A leucine on one strand of the target, an ABM domain-containing protein from Clavispora lusitaniae, lay among tyrosines and faced the heavy chain of the starting antibody Fv, while the light chain met a nearby helix. Every structure and binding outcome described here was predicted by computation, and none was measured.

The target sequence was: MPPFTPYYAVVFVSKMNDLSDEDAKEYEELATRMSDLATTQSGYLGVDSVRDESKKGITVSYWADLDSIRHWKLNSDHTMARNQRARFYSYCSTKITKVERAYDFSN

The starting antibody was: VH: QVQLVQSGAEVKKPGSSVKVSCKASGYDVSKIIINWVRQAPGQGLEWMGRIVFIPNRTDYNGKFKGRVTITADKSTSTAYMELSSLRSEDTAVYYCARALTREHYFDYWGQGTLVTVSS VL: DIVMTQTPLSLPVTPGEPASISCRSSKSFTKYQTVPLVYWYLQKPGQSPQLLIYQVSNRASGVPDRFSGSGSGTDFTLKISRVEAEDVGVYYCAQLYKLRVTFGGGTKVEIK

Structure prediction before any mutation:
């Protein structure tokens, strides 16, 4: 059995503000740009994301190494520039985690 | 030396399935992404999908609509591509190609596997 | 879906002369990519494809300097400054977007 190679998961938890139609449209465009930019980054391995009717969202992105996350964070900060997070989110949290074990099942 | 060695040619009937293997050697498979690309006779290259060994994640060309399944066996450093519900237009050479997790280009290609679908 | 359109489809050349192959993407990704993820591959007769150029203009290891790539936006070009007999084959451009790779239709380069 080959040894498990650790990789990283960035966990982003957020709650959205009640957005006007204009802000909601702008958010969708910005989120799409950020998602597309992420898929081109060195070390990007994938993403899982959900948001429910209460406007709570959880996004987990997967990365090969910490340097890749750092470069992505710099790009995402520039893309979501300045205080735009407060326009869209009432709360957000980012946790950078190391995956030490993983178990998968699919049918 | 990095090598991608594929399983041999196959002749299949319409409606059946084929599973092509691609063994990666000479590199740490935890750092690679195996892509599958096919080429029908006299035609160009068509990307089918990819697998990242660690984490074990796949991405597919939606054109195949669930007919393709890509898997990996880390213990043998081997990726597999299974294409189901075969049709005559699936006759092609199937290639595996390596990308590193930090790079997106295909720097090493397997020798190709001819799959012929005929009645 | 992204379409990569290559021209010409066939390119007969005289050895020693330059050659130029164009590749046009149906969509520009400059908003989404700091460097365009455009690649060039060569498939010599009877062989698997091989990488020539990555990220528009960077030559892969072992690729002669007579090969050069350029472009931006939707328009990309591969040039061969002086074609040699070993350069025959089908050239493919490719672009990465949303983890998907899209190839151009190919340009067959052959000696007159």
């Amino acid at each position: 059995m080959p040894p498990f190679t650790p990789y990283y998961a960035v966990v982003f938890v957020s709650k959205m503000n009640d957005l006007s139609d204009e802000d909601a449209k702008e958010y969708e465009e910005l989120a799409t740009r950020m998602s597309d930019l992420a898929t081109t980054q060195s070390g990007y391995l994938g993403v899982d994301s959900v948001r429910d009717e209460s406007k709570k969202g959880i996004t987990v992105s997967y990365w090969a190494d910490l340097d890749s996350i750092r470069h992505w964070k710099l790009n995402s900060d520039h893309t979501m520039a300045r205080n735009q997070r407060a326009r869209f989110y009432s709360y957000c949290s980012t946790k950078i985690t190391k995956v030490e074990r993983a178990y998968d099942f699919s049918n | 030396q990095v090598q991608l060695v594929q399983s041999g040619a196959e002749v299949k009937k319409p409606g059946s399935s084929v599973k092509v293997s691609c063994k990666a050697s000479g590199y740490d498979v935890s750092k690679i992404i195996i892509n599958w690309v096919r080429q029908a006779p006299g035609q160009g290259l068509e990307w089918m999908g990819r697998i990242v060994f660690i984490p074990n994640r796949t991405d597919y060309n939606g054109k195949f609509k669930g007919r393709v399944t890509i898997t990996a066996d880390k213990s043998t450093s081997t990726a597999y591509m299974e294409l189901s519900s075969l049709r005559s237009e699936d006759t092609a050479v199937y290639y595996c190609a390596r990308a590193l997790t930090r790079e997106h280009y295909f720097d090493y290609w397997g020798q190709g596997t001819l799959v012929t679908v005929s009645s | 879906d992204i379409v990569m359109t290559q021209t010409p489809l066939s390119l007969p050349v005289t050895p020693g002369e330059p050659a130029s192959i164009s590749c046009r993407s149906s969509k520009s990704f400059t908003k989404y990519q700091t460097v365009p993820l455009v690649y060039w591959y060569l498939q010599k007769p009877g062989q698997s494809p091989q990488l020539l150029i990555y990220q528009v203009s960077n030559r892969a290891s072992g690729v002669p300097d007579r090969f050069s790539g350029s472009g931006s936006g939707t328009d990309f070009t591969l040039k061969i400054s002086r074609v040699e007999a070993e350069d025959v084959g089908v050239y493919y451009c490719a672009q990465l977007y949303k983890l998907r790779v899209t190839f151009g239709g190919g340009t067959k380069v052959e000696i007159k």

Numbering runs sequentially along each chain, making that leucine target Leu45, and antibody residues are marked heavy or light. Each mutant was built on, and compared with, the best design so far, called the template.

The first mutant combined heavy Thr101 to Asp, heavy His104 to Phe, light Tyr32 to Arg and light Tyr97 to Glu. On the target, the threonine had contacted Gly43 and Leu45, the histidine the Thr40 backbone, and the tyrosines Arg33 and Asp36, respectively. The modelled interface deteriorated. No reliable pose emerged, perhaps because the replacements put charge beside a leucine and brought like charges together along the helix.

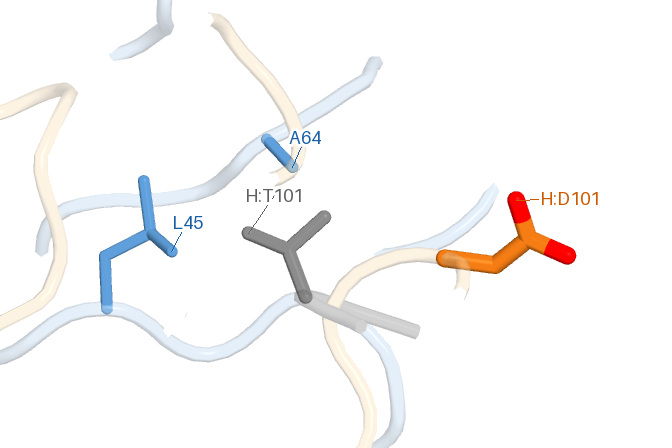
Heavy Thr101 to Asp is overlaid on the template's pose near target Leu45 and Ala64, with the old side chain gray, the new one orange and target residues blue. Only one of the repeated predictions is pictured each time, with dashes for its possible hydrogen bonds; only those that persist from model to model count as bonds in the text.

The second mutant carried heavy Thr101 to Val and light Lys98 to Arg. The threonine had rested on target Leu45 and shared a backbone hydrogen bond with Gly43, while the lysine had formed a salt bridge with target Asp36. The modelled interface improved, and this became the template. Those interactions survived, and valine also reached target Ala64. Exchanging a hydroxyl for a methyl probably suited this nonpolar patch, although the arginine may have contributed.

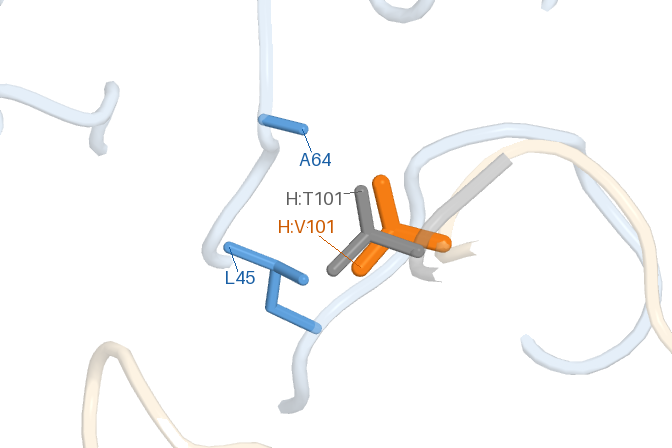
Heavy Thr101 to Val is shown with target Leu45 and Ala64.

Next came heavy Pro55 to Tyr, heavy Arg102 to Asn, light Leu37 to Gln and light Leu99 to Phe. On the target, the proline had touched Tyr7 and Leu45, the arginine Ser42 and Asp65, and the leucines Thr39, Thr40 and Tyr44. This set made the modelled interface deteriorate. The tyrosine reached target Tyr62 and the asparagine added hydrogen bonds, but salt bridges to target Asp65 and, from heavy Arg57, to target Asp48 disappeared, possibly outweighing those gains.

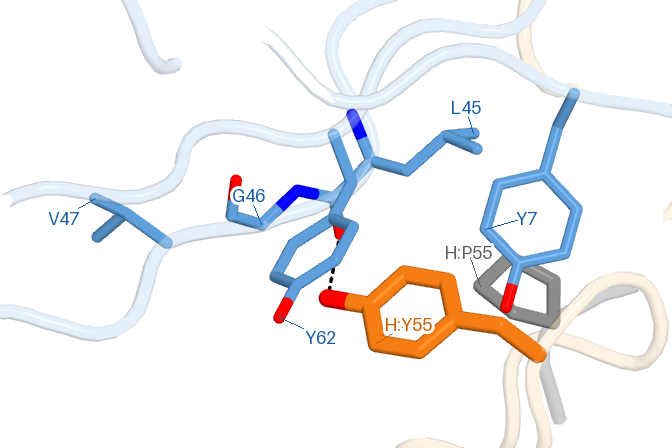
Heavy Pro55 to Tyr is shown with target Tyr7, Leu45 and Tyr62.

Light Phe29 to Gly was paired with light Tyr32 to Trp in CDR-L1. The phenylalanine had made no consistent contact, and the tyrosine had leaned on target Arg33. The modelled interface was essentially unchanged, so the template stayed. The larger ring extended to target Leu37, with no evident net benefit.

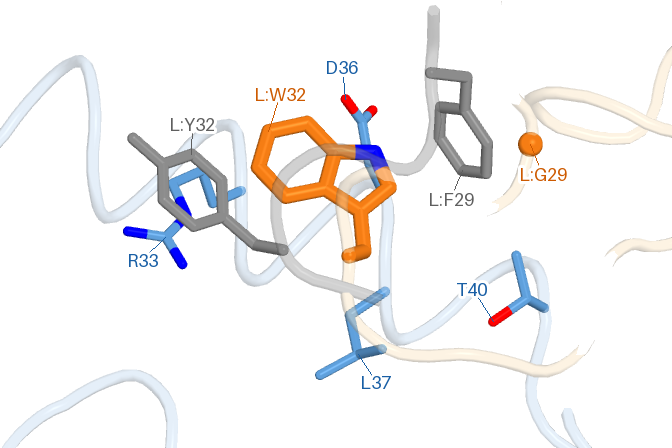
Light Tyr32 to Trp and light Phe29 to Gly are shown with target Arg33, Asp36, Leu37 and Thr40.

Heavy Ser30 to Gly and light Arg98 to Phe altered a residue lying against target Thr5 and the salt-bridge partner of target Asp36. The modelled interface deteriorated sharply. The antibody could not be placed with confidence. Phenylalanine cannot balance a carboxylate's charge, a plausible cause, though glycine may also have loosened CDR-H1.

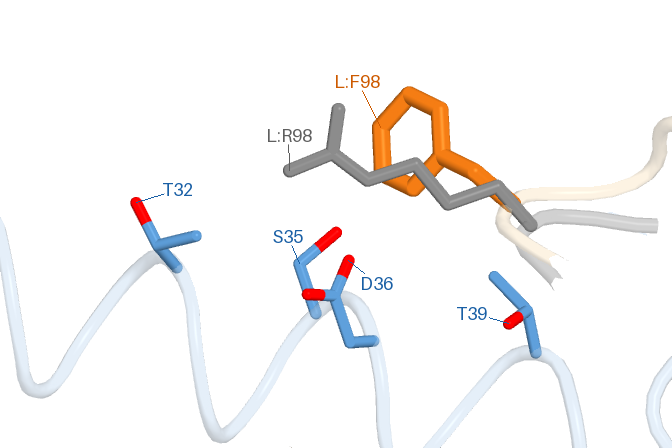
Light Arg98 to Phe is shown with target Thr32, Ser35, Asp36 and Thr39.

Another mutant joined heavy Ser30 to Leu with heavy Val101 to Ala. The serine had touched target Thr5, and the valine side chain target Leu45 and Ala64. Here the modelled interface deteriorated. Leucine only grazed target Pro3 and Thr5, while alanine kept the backbone bond to target Gly43 but seemed too short to cover the nonpolar patch.

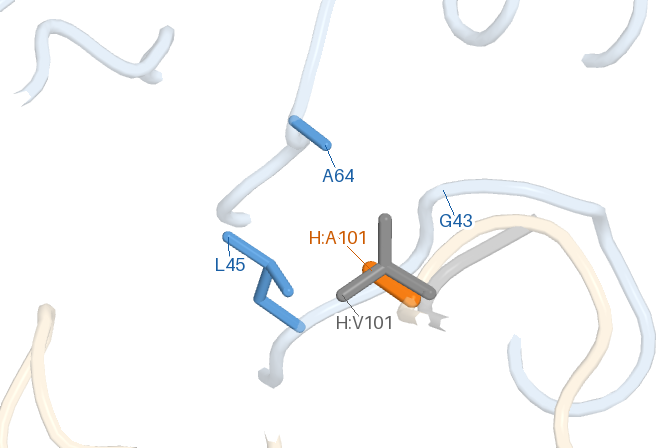
Heavy Val101 to Ala is shown with target Gly43, Leu45 and Ala64.

Heavy Arg57 to Tyr and heavy Arg102 to Tyr followed. The former arginine had bonded to target Asp48 and the Val47 backbone, the latter to target Asp65 and Ser42. A large deterioration of the modelled interface resulted. No dependable pose remained to inspect, but removing the positive partners of these aspartates was a likely cause.

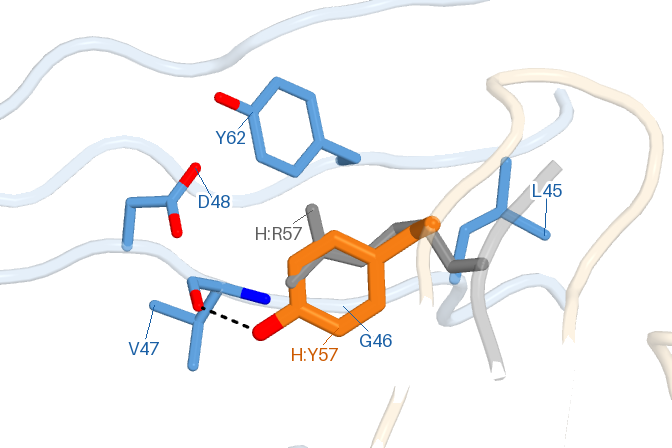
Heavy Arg57 to Tyr is shown with target Gly46, Val47 and Asp48.

Heavy Val52 to Met, light Gln33 to Tyr and light Tyr97 to Asn came together. The glutamine had rested on target Thr40, while the valine and tyrosine had only brushed target Leu45 and Asp36, respectively. The modelled interface deteriorated severely, leaving the pose uncertain. Such modest contacts did not explain so large an effect.

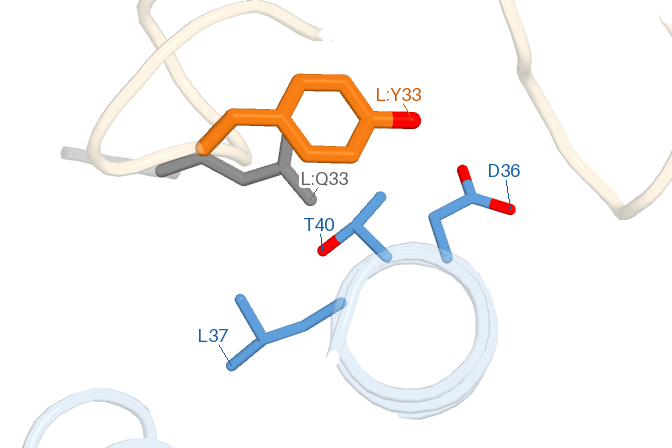
Light Gln33 to Tyr is shown with target Asp36, Leu37 and Thr40.

The ninth mutant carried heavy Pro55 to Ile and light Gln33 to Ser. The proline had lain against target Tyr7 and Leu45, and the glutamine against target Thr40. Both replacements were kept, as the modelled interface improved. Isoleucine added target Tyr62, neighbouring heavy Ile54 gained target Leu45, and heavy Ser30 hydrogen-bonded to target Thr5. The new serine merely skimmed target Asn75 and Thr79. Fuller hydrophobic packing may have helped, although neither replacement was tested alone.

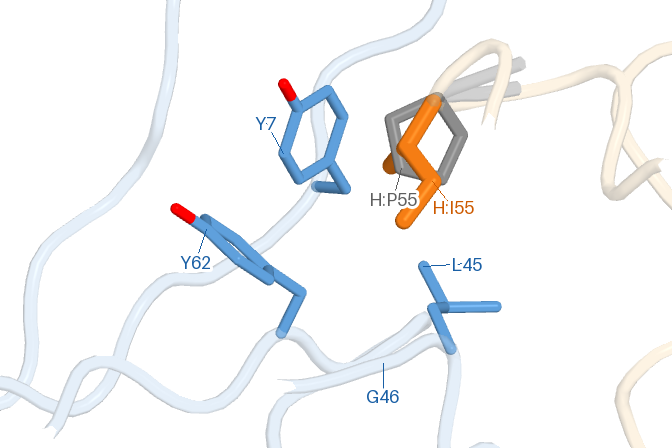
Heavy Pro55 to Ile is shown with target Tyr7, Leu45 and Tyr62.

Heavy Ser30 to Asn and light Tyr97 to His changed residues that had hydrogen-bonded to target Thr5 and Asp36, respectively. The modelled interface improved, giving a new template. Asparagine preserved its bond, whereas histidine scarcely reached target Asp36, and light Tyr32 lost touch with that aspartate. The contacts offered no clear reason for the gain.

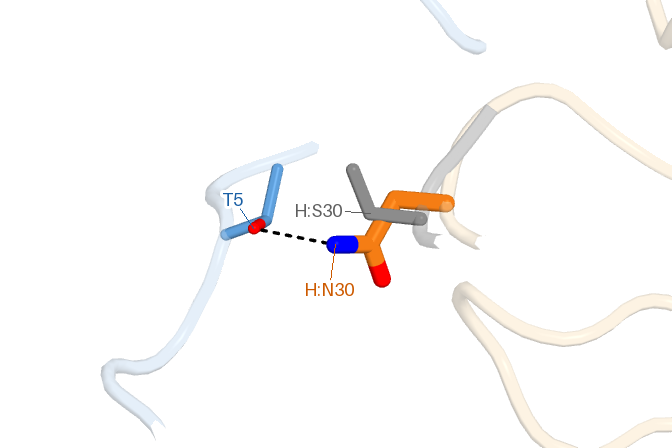
Heavy Ser30 to Asn is shown with target Thr5.

Heavy Arg57 to Lys was then combined with light Leu99 to Lys. The arginine had engaged target Gly46, Val47 and Asp48, and the leucine target Thr39 and Tyr44. The modelled interface deteriorated greatly. Heavy Lys57 kept the salt bridge but lost the hydrogen bond to the target Val47 backbone, suggesting that charge alone could not substitute for arginine's broad guanidinium group. Light Lys99 retained the leucine's contacts, but its charge may have been costly there.

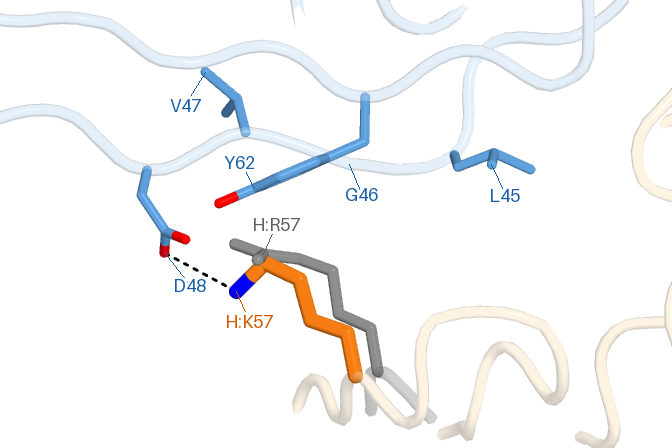
Heavy Arg57 to Lys is shown with target Gly46, Val47 and Asp48.

The twelfth mutant comprised heavy Asn30 to Ser, heavy Val101 to Arg, light Tyr32 to Phe and light Arg98 to Lys. Their target partners had been, in order, Thr5; Gly43 and Leu45; Arg33 and Leu37; and Asp36. Overall, the modelled interface deteriorated. The new arginine bonded to the target backbone at Thr5, Pro6 and Ala64 but left Gly43 and Leu45, and heavy Ile54 also lost that leucine. Added polar contacts apparently did not repay the disturbed fit.

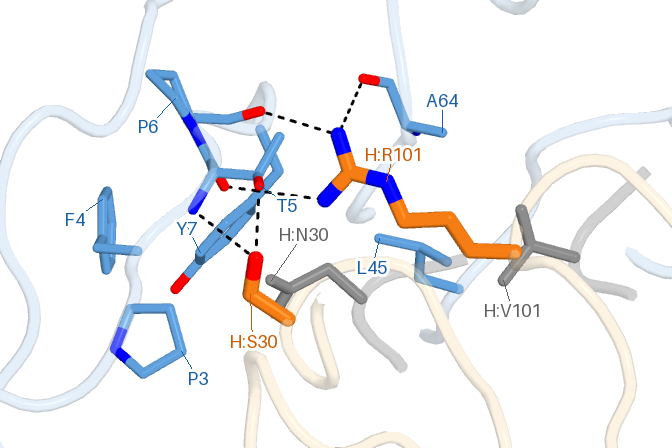
Heavy Val101 to Arg and heavy Asn30 to Ser are shown with target Thr5, Pro6, Leu45 and Ala64.

Heavy Ile55 to Leu accompanied light Tyr32 to Leu and light Leu99 to Tyr. On the target, the isoleucine had covered Tyr7, Leu45 and Tyr62, the tyrosine Arg33 and Leu37, and the leucine Thr39 and Tyr44. The modelled interface deteriorated. Heavy Leu55 kept the same partners and light Tyr99 added a hydrogen bond to target Tyr44. However, light Leu32 missed target Arg33 and heavy Arg57 lost its packing against target Val47, either of which might have mattered.

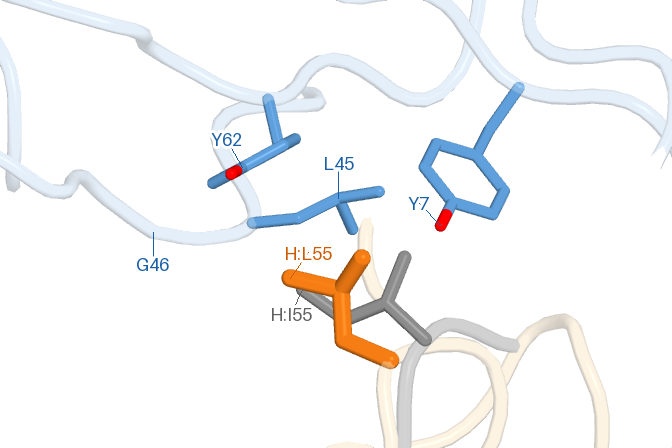
Heavy Ile55 to Leu is shown with target Tyr7, Leu45 and Tyr62.

In CDR-H2, heavy Ile54 to Leu was tried with heavy Ile55 to His. Both isoleucines had touched target Tyr7 and Leu45, the former also Thr5 and the latter Tyr62. With this pair, the modelled interface deteriorated. Leucine added target Ala64 and histidine bonded to the target Leu45 backbone, but heavy Arg57 no longer lay against target Gly46 and Val47, suggesting that the loop sat less well on the strand.

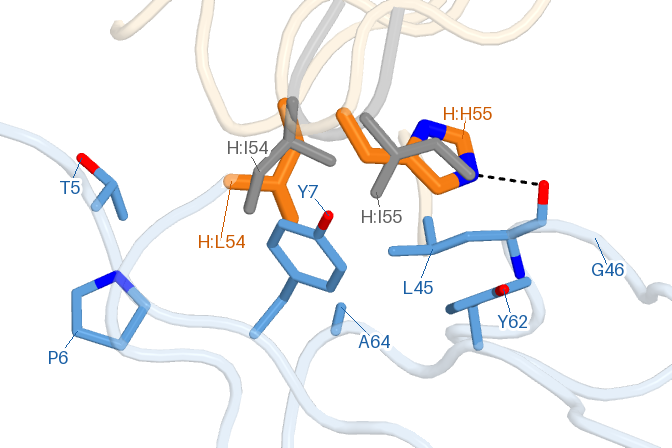
Heavy Ile55 to His and heavy Ile54 to Leu are shown with target Tyr7, Leu45, Tyr62 and Ala64.

Heavy His104 to Lys and light Tyr32 to Asp replaced a histidine bonded to the target Thr40 backbone and a tyrosine resting on target Arg33 and Leu37. The modelled interface held about level, and neither replacement was adopted. Lysine instead bonded to the target backbone at Gln41 and Tyr44, while aspartate hardly met Arg33, so gains and losses may have cancelled.

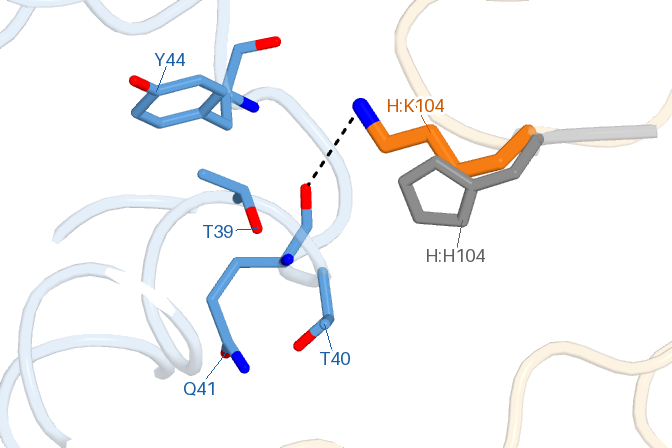
Heavy His104 to Lys is shown with target Thr40, Gln41 and Tyr44.

The next mutant carried heavy Arg102 to Asn, heavy Phe106 to Leu, light Thr34 to Asp and light Val101 to His. Only the arginine had made steady contacts, with target Ser42 and Asp65. The modelled interface improved, and all four entered the template. Asparagine traded the salt bridge for a side-chain hydrogen bond to target Ser42. It had also appeared in the unsuccessful third mutant, so context probably mattered, and its companions may have acted indirectly through loop shape.

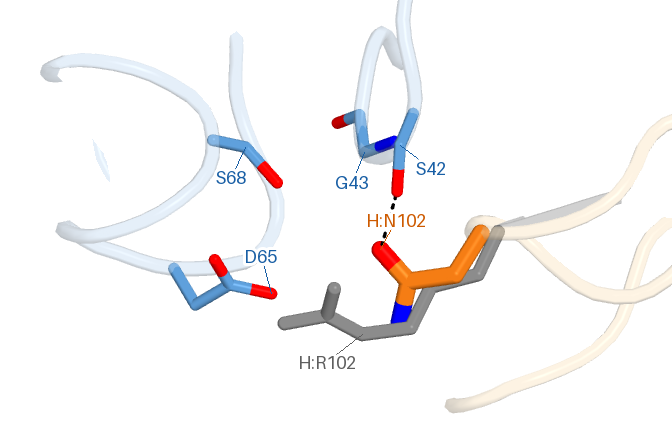
Heavy Arg102 to Asn is shown with target Ser42, Gly43, Asp65 and Ser68.

Light Tyr32 to Phe and light Arg98 to Asp changed the partners of target Arg33 and Asp36, respectively. The modelled interface deteriorated steeply. Phenylalanine kept its contact and added target Thr79, but the salt bridge vanished, as did the backbone bond from heavy Asn102 to target Ser42. Repulsion between the new aspartate and target Asp36 was a likely contributor.

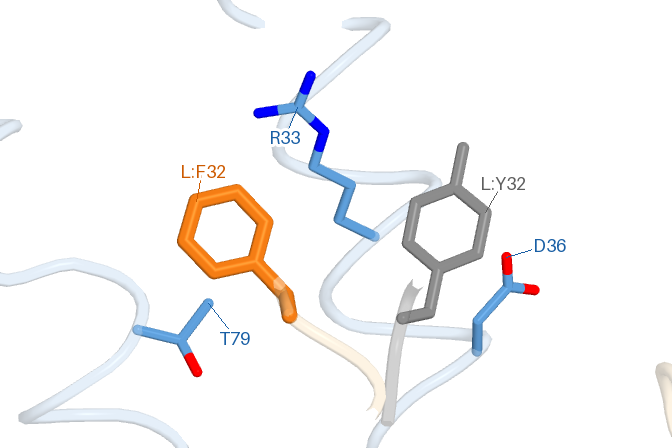
Light Tyr32 to Phe is shown with target Arg33, Asp36 and Thr79.

Heavy Ile55 to Met was combined with light Thr30 to Ile and light Lys31 to Pro. The isoleucine had touched target Tyr7 and Leu45, while neither light residue had made lasting contact. The modelled interface improved, and all three were retained. Methionine reached target Tyr62, proline met target Thr40, and light Ile30 brushed the helix. Light Phe29 settled onto target Asp36, Leu37 and Thr40 as light Tyr32 left target Arg33. Methionine's flexibility, a reshaped CDR-L1, or both could have been responsible.

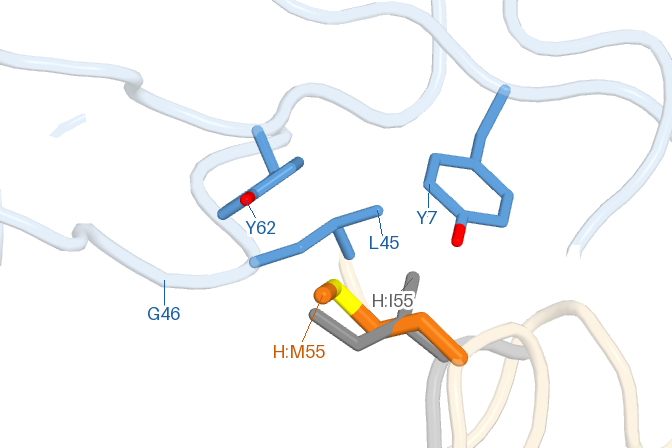
Heavy Ile55 to Met is shown with target Tyr7, Leu45 and Tyr62.

That mutant was the best overall, with a confidently modelled interface greatly improved over the start.

Its sequence was: VH: QVQLVQSGAEVKKPGSSVKVSCKASGYDVNKIIINWVRQAPGQGLEWMGRIVFIMNRTDYNGKFKGRVTITADKSTSTAYMELSSLRSEDTAVYYCARALVNEHYLDYWGQGTLVTVSS VL: DIVMTQTPLSLPVTPGEPASISCRSSKSFIPYSDVPLVYWYLQKPGQSPQLLIYQVSNRASGVPDRFSGSGSGTDFTLKISRVEAEDVGVYYCAQLHRLRHTFGGGTKVEIK

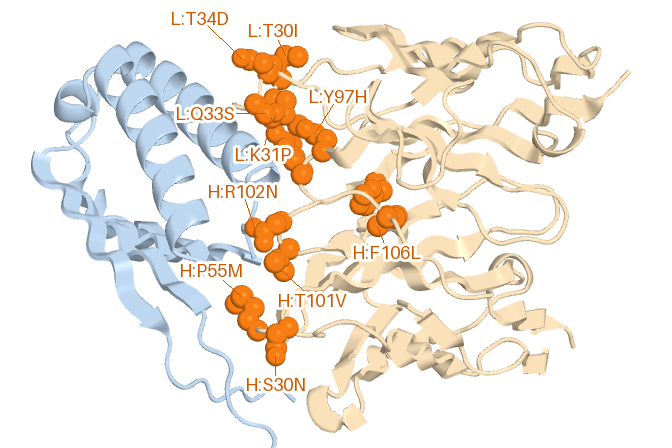
The whole final complex is shown with the target pale blue, the antibody pale orange and side chains differing from the start as orange spheres.

The predictions favored nonpolar cover over target Leu45 and the nearby Tyr7, Tyr62 and Ala64, supplied by heavy Val52, Ile54, Met55 and Val101. Shape seemed important: Ile and Met at heavy 55 appeared in improved mutants, whereas Leu, Tyr and His reached the same residues in poorer ones. Heavy 101 appeared best as valine, with its backbone bonded to target Gly43. Around this patch, the predictions favored arginine at heavy 57 for target Asp48 and the Val47 backbone, and a positive side chain, preferably arginine, at light 98 for target Asp36. Asparagines at heavy 30 and 102 offered hydrogen bonds to target Thr5 and Ser42, while light Phe29, Pro31, Tyr32 and Leu99 laid rings and nonpolar surface along the helix.

Because replacements always came in groups, each preference remained an inference. With that caution, the predictions argued against charged or very small side chains at heavy 101, lysine or tyrosine at heavy 57, loss of positive charge at light 98, and new hydrogen bonds gained at the expense of packing on the target's Leu45 strand.